The target is a transcriptional repressor from Bacteroidota.

Target sequence: MDKKLHQYLSGFGVKPSLQRLAIMEYLMTHRTHPTADEIFNALSPSMPTLSKTTVYNTLKLFAEQGAVLSLDIDPKNTHFDGDITPHTHFYCKSCGAIHDLSMVEGDRLMQAVPDGLQVTEVQVYYKGLCRKCSRGVD

Starting binder sequence: GKLTKKERLEKRAARLFLRAARYFKREAKRELKAGNKKKASLYSRFFRGAFVASVFGNPDEKLVKKLAKDYPAFRKAFKEYLKAKNQ

In silico complex, binder last:
């Protein structure tokens, strides 16, 4: 795992460090779409020198370099996803859960983009009520 | 060295996927500069899939089949990969 994560970050031009590797490993081993605060709270017991600022800056760097996805699907908080392969997301407006969904055909999405715009990212978000939250809602 | 048959296949596959990832990253950049948004988007998706596979394994079967069929530079290598995987 550590050697693979080192190769992964290096492939995106991110110099690996113990704290950066720990944050990346958390994202790769947890499919919970965590916020920065959730990552900090999960790691800080075993990494007493880790700060919230380091976590925020690391996630920002990872997203800028393309190593993770930054999800703006939740209006209150940014979430992060270590899976950069093509897929989409669903957000439950009642409980806040985020689900991974299959990929949408991206070629049609690009047809709407006029010449002169440089697209660096496309994300497709679905929002609604999950199975648990949709019961009895009329 | 003294790698198992499975380990030898995985190591060969990682190099193959890395080669494909580098190819698609370069092609995505070229097509974006040329204004070919559809091709740039397609190659960027193939880059991400191939690069993840080069590091972590578990390649998307659709990506592997596409590389084996539609990209002559990779066709033979990925056909051999698919054949070896099924053994």
């Amino acid at each position: 795992m550590d050697k693979k994560l080192h190769q992964y970050l290096s492939g995106f031009g991110v110099k690996p460090s113990l704290q950066r590797l720990a944050i990346m490993e958390y994202l790769m081993t947890h499919r919970t779409h965590p916020t920065a605060d959730e990552i900090f709270n999960a790691l800080s017991p075993s990494m007493p020198t880790l700060s919230k600022t380091t976590v925020y800056n690391t996630l920002k760097l990872f997203a800028e370099q393309g190593a993770v996805l930054s999800l703006d699907i939740d209006p209150k908080n940014t979430h992060f996803d270590g899976d950069i392969t093509p897929h989409t997301h669903f957000y439950c407006k009642s409980c806040g859960a985020i689900h991974d969904l299959s990929m949408v055909e991206g070629d049609r999405l690009m047809q709407a983009v006029p010449d002169g715009l440089q697209v660096t990212e496309v994300q497709v978000y679905y929002k609604g009520l999950c199975r648990k939250c949709s019961r009895g809602v009329d | 060295g003294k790698l198992t048959k499975k380990e030898r296949l995985e190591k060969r596959a990682a190099r193959l996927f890395l080669r494909a990832a580098r190819y698609f990253k370069r092609e995505a950049k070229r097509e974006l500069k040329a204004g070919n948004k559809k091709k740039a988007s397609l190659y960027s998706r193939f880059f991400r899939g191939a690069f993840v596979a080069s590091v972590f394994g578990n390649p998307d079967e659709k990506l592997v089949k596409k590389l084996a069929k539609d990209y002559p530079a990779f066709r033979k290598a990925f056909k051999e990969y698919l054949k070896a995987k099924n053994q």

All structures and effects on binding described here come from computational prediction, not from experiment.

## Variant 1: S41I

The replacement S41I, in the binder's second helix, leaves predicted affinity about level with that of the starting design. Serine only grazes target M110, whereas isoleucine rests against both M110 and V119. The added nonpolar contact brings no evident benefit, and S41 stays.

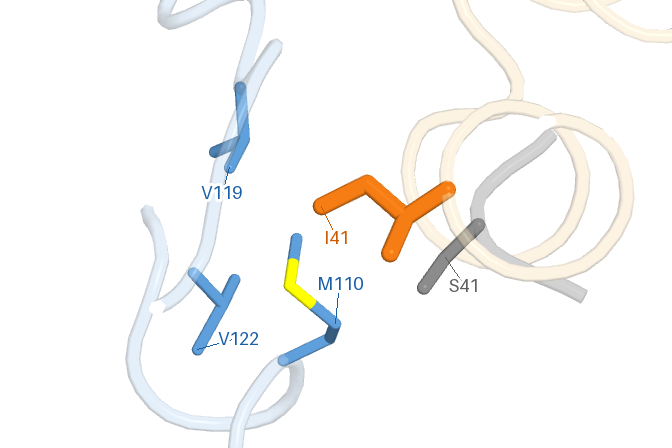
S41I beside target M110, V119 and V122, with the old side chain gray, the new one orange and target residues blue. Only one of the repeated predictions is pictured each time, with dashes for its possible hydrogen bonds; the text counts only contacts that most of the models share.

## Variant 2: K25S+F56D

With K25S+F56D, predicted affinity falls. K25, in the first helix, has only marginal contact with target G11, but F56, in the second, packs against target K4, L5, Y8 and M28. The variant cannot be placed reliably on the target. A carboxylate probably suits that largely nonpolar patch poorly, although the two effects are not separated.

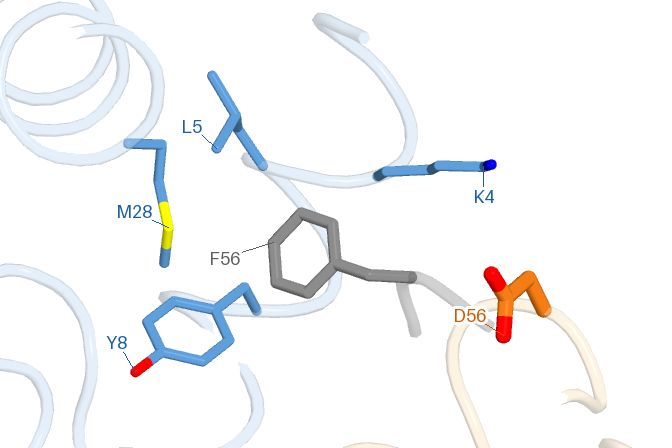
F56D overlaid on the earlier design's pose, with target K4, L5, Y8 and M28.

## Variant 3: F56Y

F56Y is expected to reduce affinity. Tyrosine adds only a hydroxyl to the ring lying against target K4, L5, Y8 and M28, yet no dependable model of the complex emerges. The patch may disfavor even this much polarity.

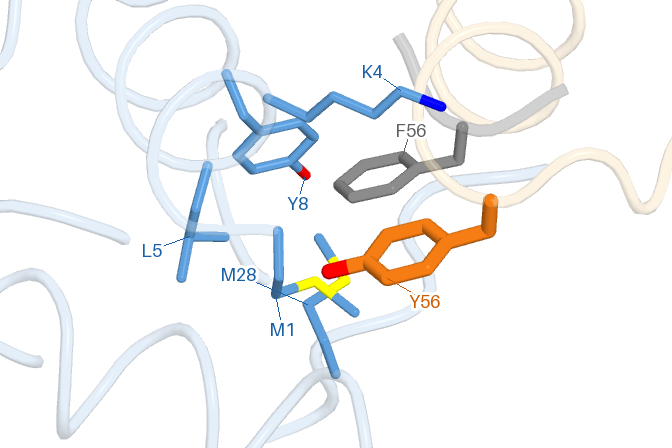
F56Y among target M1, K4, L5, Y8 and M28.

## Variant 4: F47V

F47V, in the second helix, is predicted to be harmful. The original ring merely brushes target F12 and the variant's placement is uncertain, so the contacts do not explain the loss. The starting design remains the best design so far.

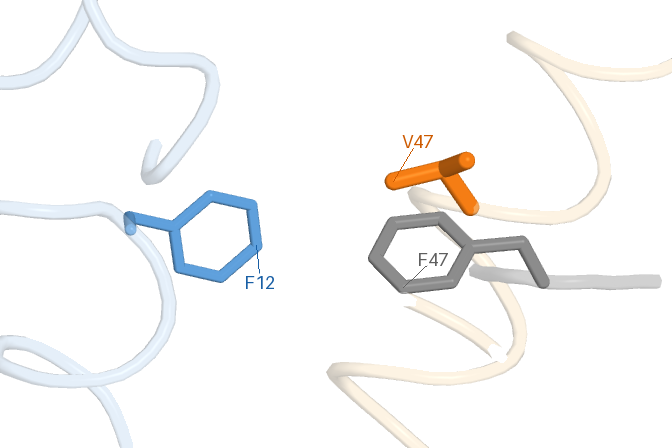
F47V near target F12.

## Variant 5: K37N+K38A

On replacing two second-helix lysines, K37N+K38A, predicted affinity rises sharply. K37 scarcely reaches target G116 and L117, and K38 scarcely reaches Q111. In their place, N37 hydrogen-bonds to the backbone of target L117 and V119 and packs against M110 and V119, while A38 also meets M110. Binder L32 now settles against target Q118 and forms a backbone hydrogen bond with it.

A short amide can both donate and accept hydrogen bonds, which plausibly suits the backbone of this target loop, though this variant alone cannot divide the credit. Both replacements are carried forward in the best design so far.

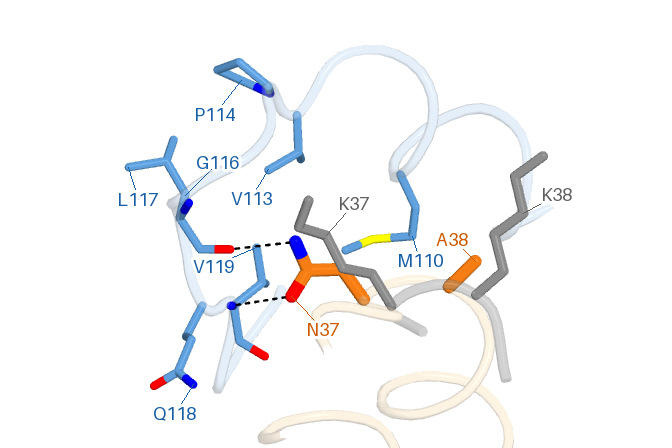
K37N+K38A with target M110, V113, P114 and G116 through V119.

## Variant 6: N37Y

N37Y is expected to reduce affinity greatly. Tyrosine contacts target Q118 but gives up asparagine's hydrogen bonds to L117 and V119 and its packing against M110 and V119. Binder L32 also loses its hydrogen bond, and binder F47 the packing it now has against target F12. The bulky ring seems unable to fit the loop as the amide does.

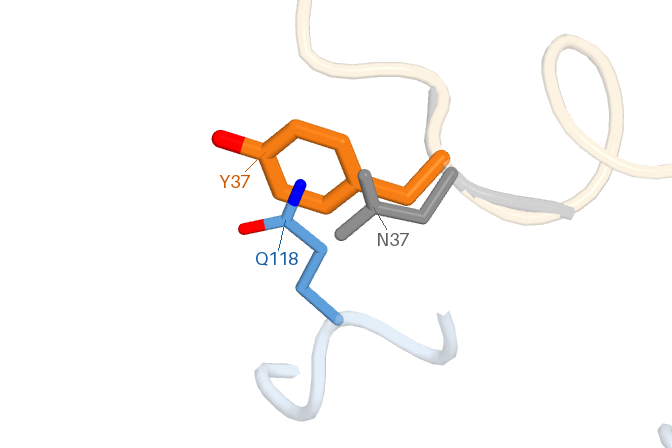
N37Y and target Q118, with the old binder superposed on the new pose.

## Variant 7: K33N

K33N, in the first helix, is predicted to be harmless but offers no gain. Lysine and asparagine alike only skim target Q118, as befits a peripheral position. K33 is retained.

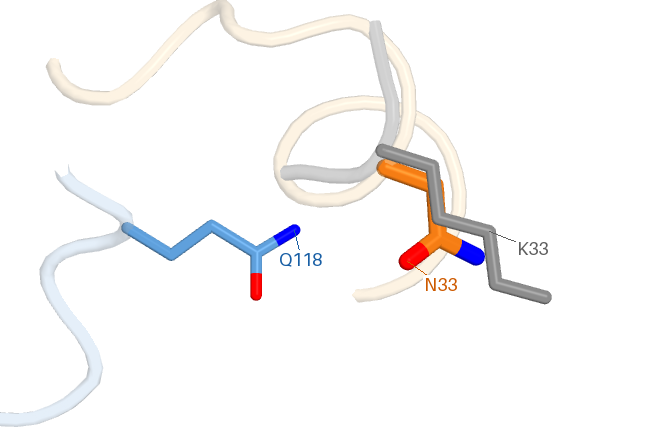
K33N near target Q118.

## Variant 8: A38Y+F56Y

When A38Y+F56Y is introduced, predicted affinity falls. Y38 keeps alanine's contact with target M110 and adds packing and a hydrogen bond to D107. Y56 still lies against target K4, Y8 and M28 but loses L5. Since F56Y alone is unfavorable in the starting design, it is the likelier cause, and the effect of A38Y remains unresolved.

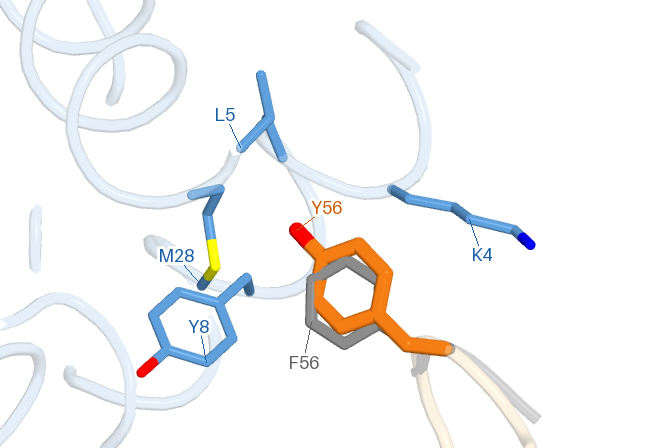
F56Y with target K4, L5, Y8 and M28.

## Variant 9: F47H+F51L

The second-helix pair F47H+F51L is predicted to be very harmful. H47 retains little of phenylalanine's contact with target F12, and L51 keeps target G11 and F12 but loses Y8. Binder A38 and V52 also part from target M110 and T85, respectively. The target's aromatic surface appears to prefer large nonpolar rings, though either replacement could dominate.

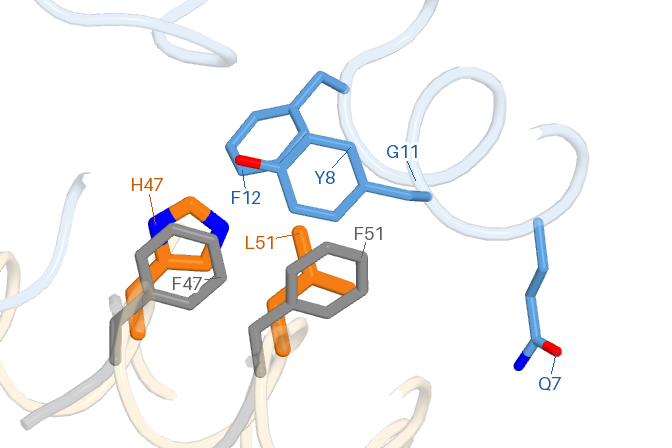
F47H+F51L facing target Q7, Y8, G11 and F12.

## Variant 10: F51Y

Predicted affinity holds roughly steady with F51Y. The ring still packs against target Y8 and F12, and hydrogen bonds to the backbone of Q7 and Y8 appear as contact with G11 is lost. These changes may offset one another. Binder position 51 thus accepts a hydroxyl where position 56 does not, but F51 is kept.

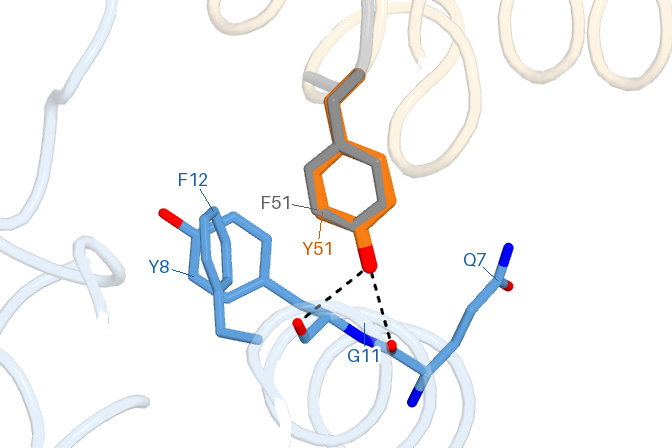
F51Y with target Q7, Y8, G11 and F12.

## Variant 11: L32F+A38R

L32F+A38R is expected to leave affinity essentially unchanged. F32, in the first helix, preserves leucine's packing and backbone hydrogen bond with target Q118 and also reaches T120. R38 maintains contact with target M110 and forms a salt bridge with D107. Larger side chains evidently fit here, but their extra contacts yield no predicted advantage, and neither is adopted.

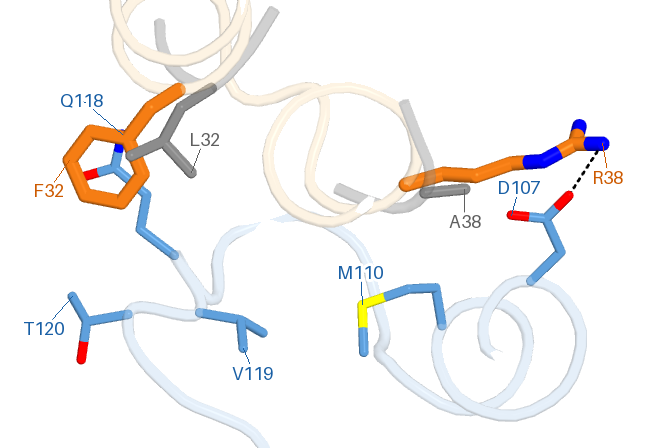
L32F+A38R with target D107, M110, Q118, V119 and T120.

## Variant 12: N37E+R45M

With N37E+R45M, predicted affinity falls steeply. E37 rests against target Q118 without asparagine's bonds to the loop backbone, and binder L32 again loses its hydrogen bond. M45, in the second helix, keeps arginine's contact with target P86 and adds M103. The resemblance to N37Y points to position 37, where glutamate is longer and lacks the amide's donor, although R45M may contribute.

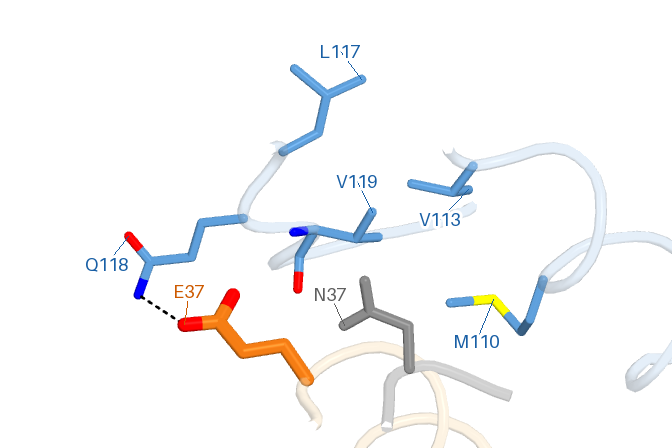
N37E beside target M110, V113, L117, Q118 and V119.

## Variant 13: K33Y

K33Y makes little difference to predicted affinity. The ring, like the lysine before it, has only glancing contact with target Q118. Together with K33N, this suggests that the interface depends little on this side chain, and K33 stays.

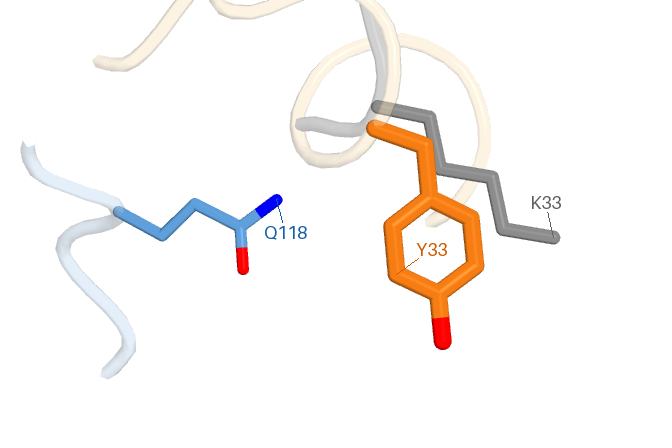
K33Y near target Q118.

## Variant 14: F56K

F56K is predicted to be strongly harmful. It removes the ring that covers target K4, L5, Y8 and M28, and no trustworthy pose results. A positive charge is presumably unwelcome among nonpolar groups and close to the target's own K4.

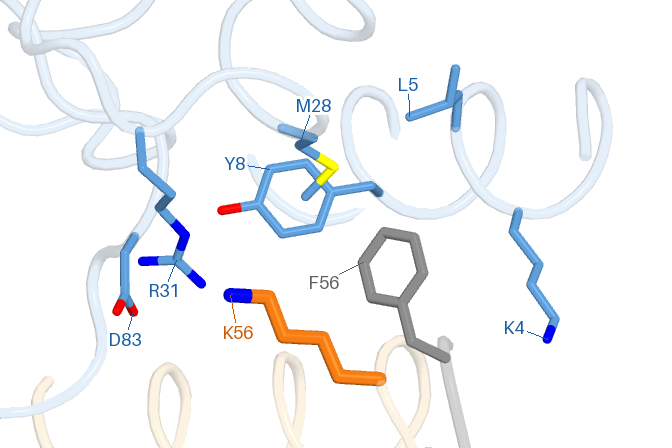
F56K with target K4, L5, Y8, M28, R31 and D83.

## Variant 15: F56L

F56L is expected to reduce affinity substantially. Leucine holds on to target M28 but loses K4, L5 and Y8, and binder V55 also loses target K4. A new contact between binder L63 and target P86 does not compensate. Hydrophobicity alone seems insufficient without the reach and flat face of the ring.

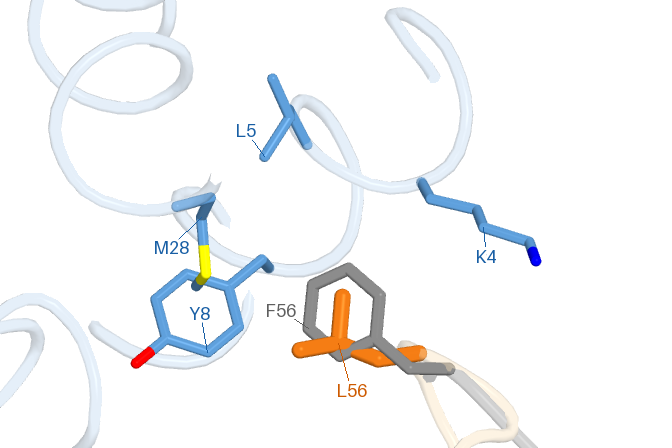
F56L among target K4, L5, Y8 and M28.

## Variant 16: G49I

G49I, in the second helix, is expected to enhance affinity. Glycine hardly meets target T85, whereas isoleucine packs against the adjacent P86. The side chain probably fills space beside the nonpolar proline ring, and replacing a flexible glycine may also steady the helix. G49I joins K37N+K38A in the best design so far.

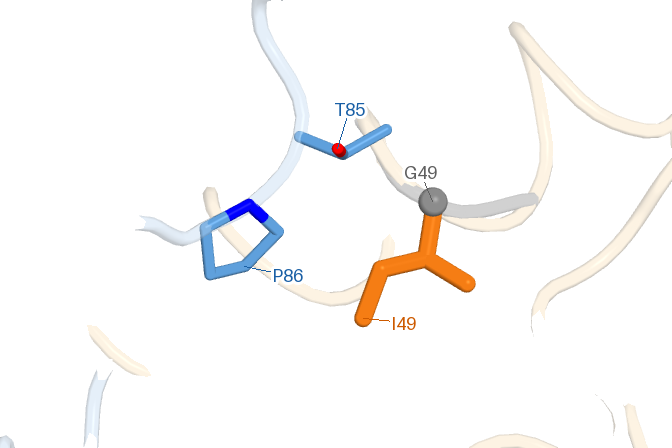
G49I beside target T85 and P86.

## Variant 17: L32H+S54W

For L32H+S54W, predicted affinity falls markedly. H32 still touches target Q118, but the backbone hydrogen bond is gone. In the second helix, W54 packs against target Q7, which serine only grazes, while binder V55 loses its own contact with Q7. Either a disturbed loop contact or crowding by tryptophan could be responsible, and neither replacement is kept.

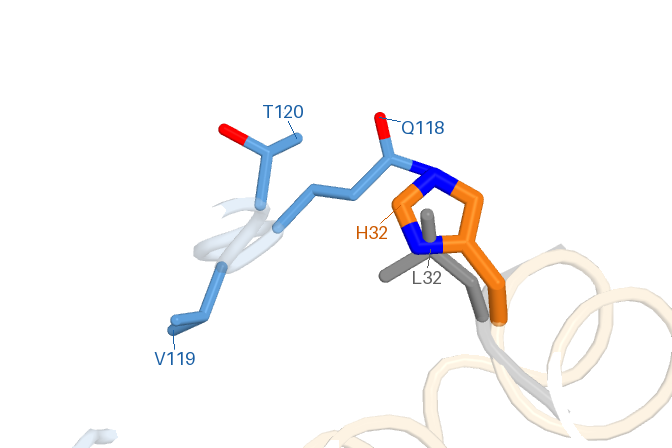
L32H with target Q118, V119 and T120.

## Variant 18: F56V

F56V is predicted to be severely harmful. The complex is too uncertain for new contacts to be assigned. As with leucine, a smaller aliphatic side chain probably cannot span target K4, L5, Y8 and M28 as phenylalanine does.

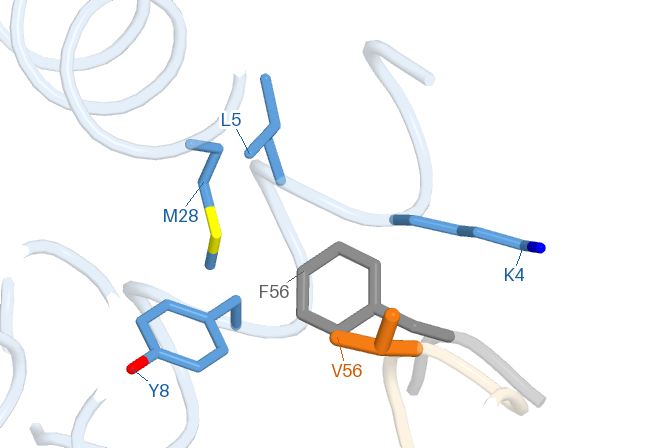
F56V among target K4, L5, Y8 and M28.

## What the predictions favor

The best design overall carries K37N+K38A+G49I. Its predicted affinity is far above that of the starting design, and its interface is modelled with confidence.

Final binder sequence: GKLTKKERLEKRAARLFLRAARYFKREAKRELKAGNNAKASLYSRFFRIAFVASVFGNPDEKLVKKLAKDYPAFRKAFKEYLKAKNQ

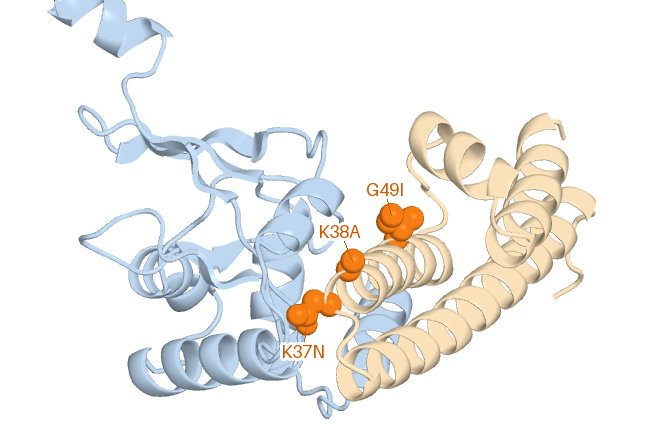
The final complex, with the target pale blue, the binder pale orange and the side chains of K37N+K38A+G49I as orange spheres.

The predictions favor a binder whose second helix links three target regions. Against the helical surface formed by target K4, L5, Y8, F12 and M28, they favor aromatic rings: phenylalanine at binder position 56, where every variant with a charged, aliphatic or hydroxylated substitute fares worse, phenylalanine at 47, and phenylalanine or tyrosine at 51. Along the target loop from I84 to P86, where binder R45, R48 and V52 also pack, they prefer nonpolar isoleucine to glycine at 49.

At target M110 and the loop from L117 to V119, they favor a short amide, binder N37, bonded to the target backbone, accompanied by A38 and an intact backbone hydrogen bond between binder L32 and target Q118. Bulky or charged residues at 37 appear best avoided. Binder positions 33 and 41 tolerate the replacements tried, and added contacts at 32, 38 or 41 do not necessarily raise predicted affinity.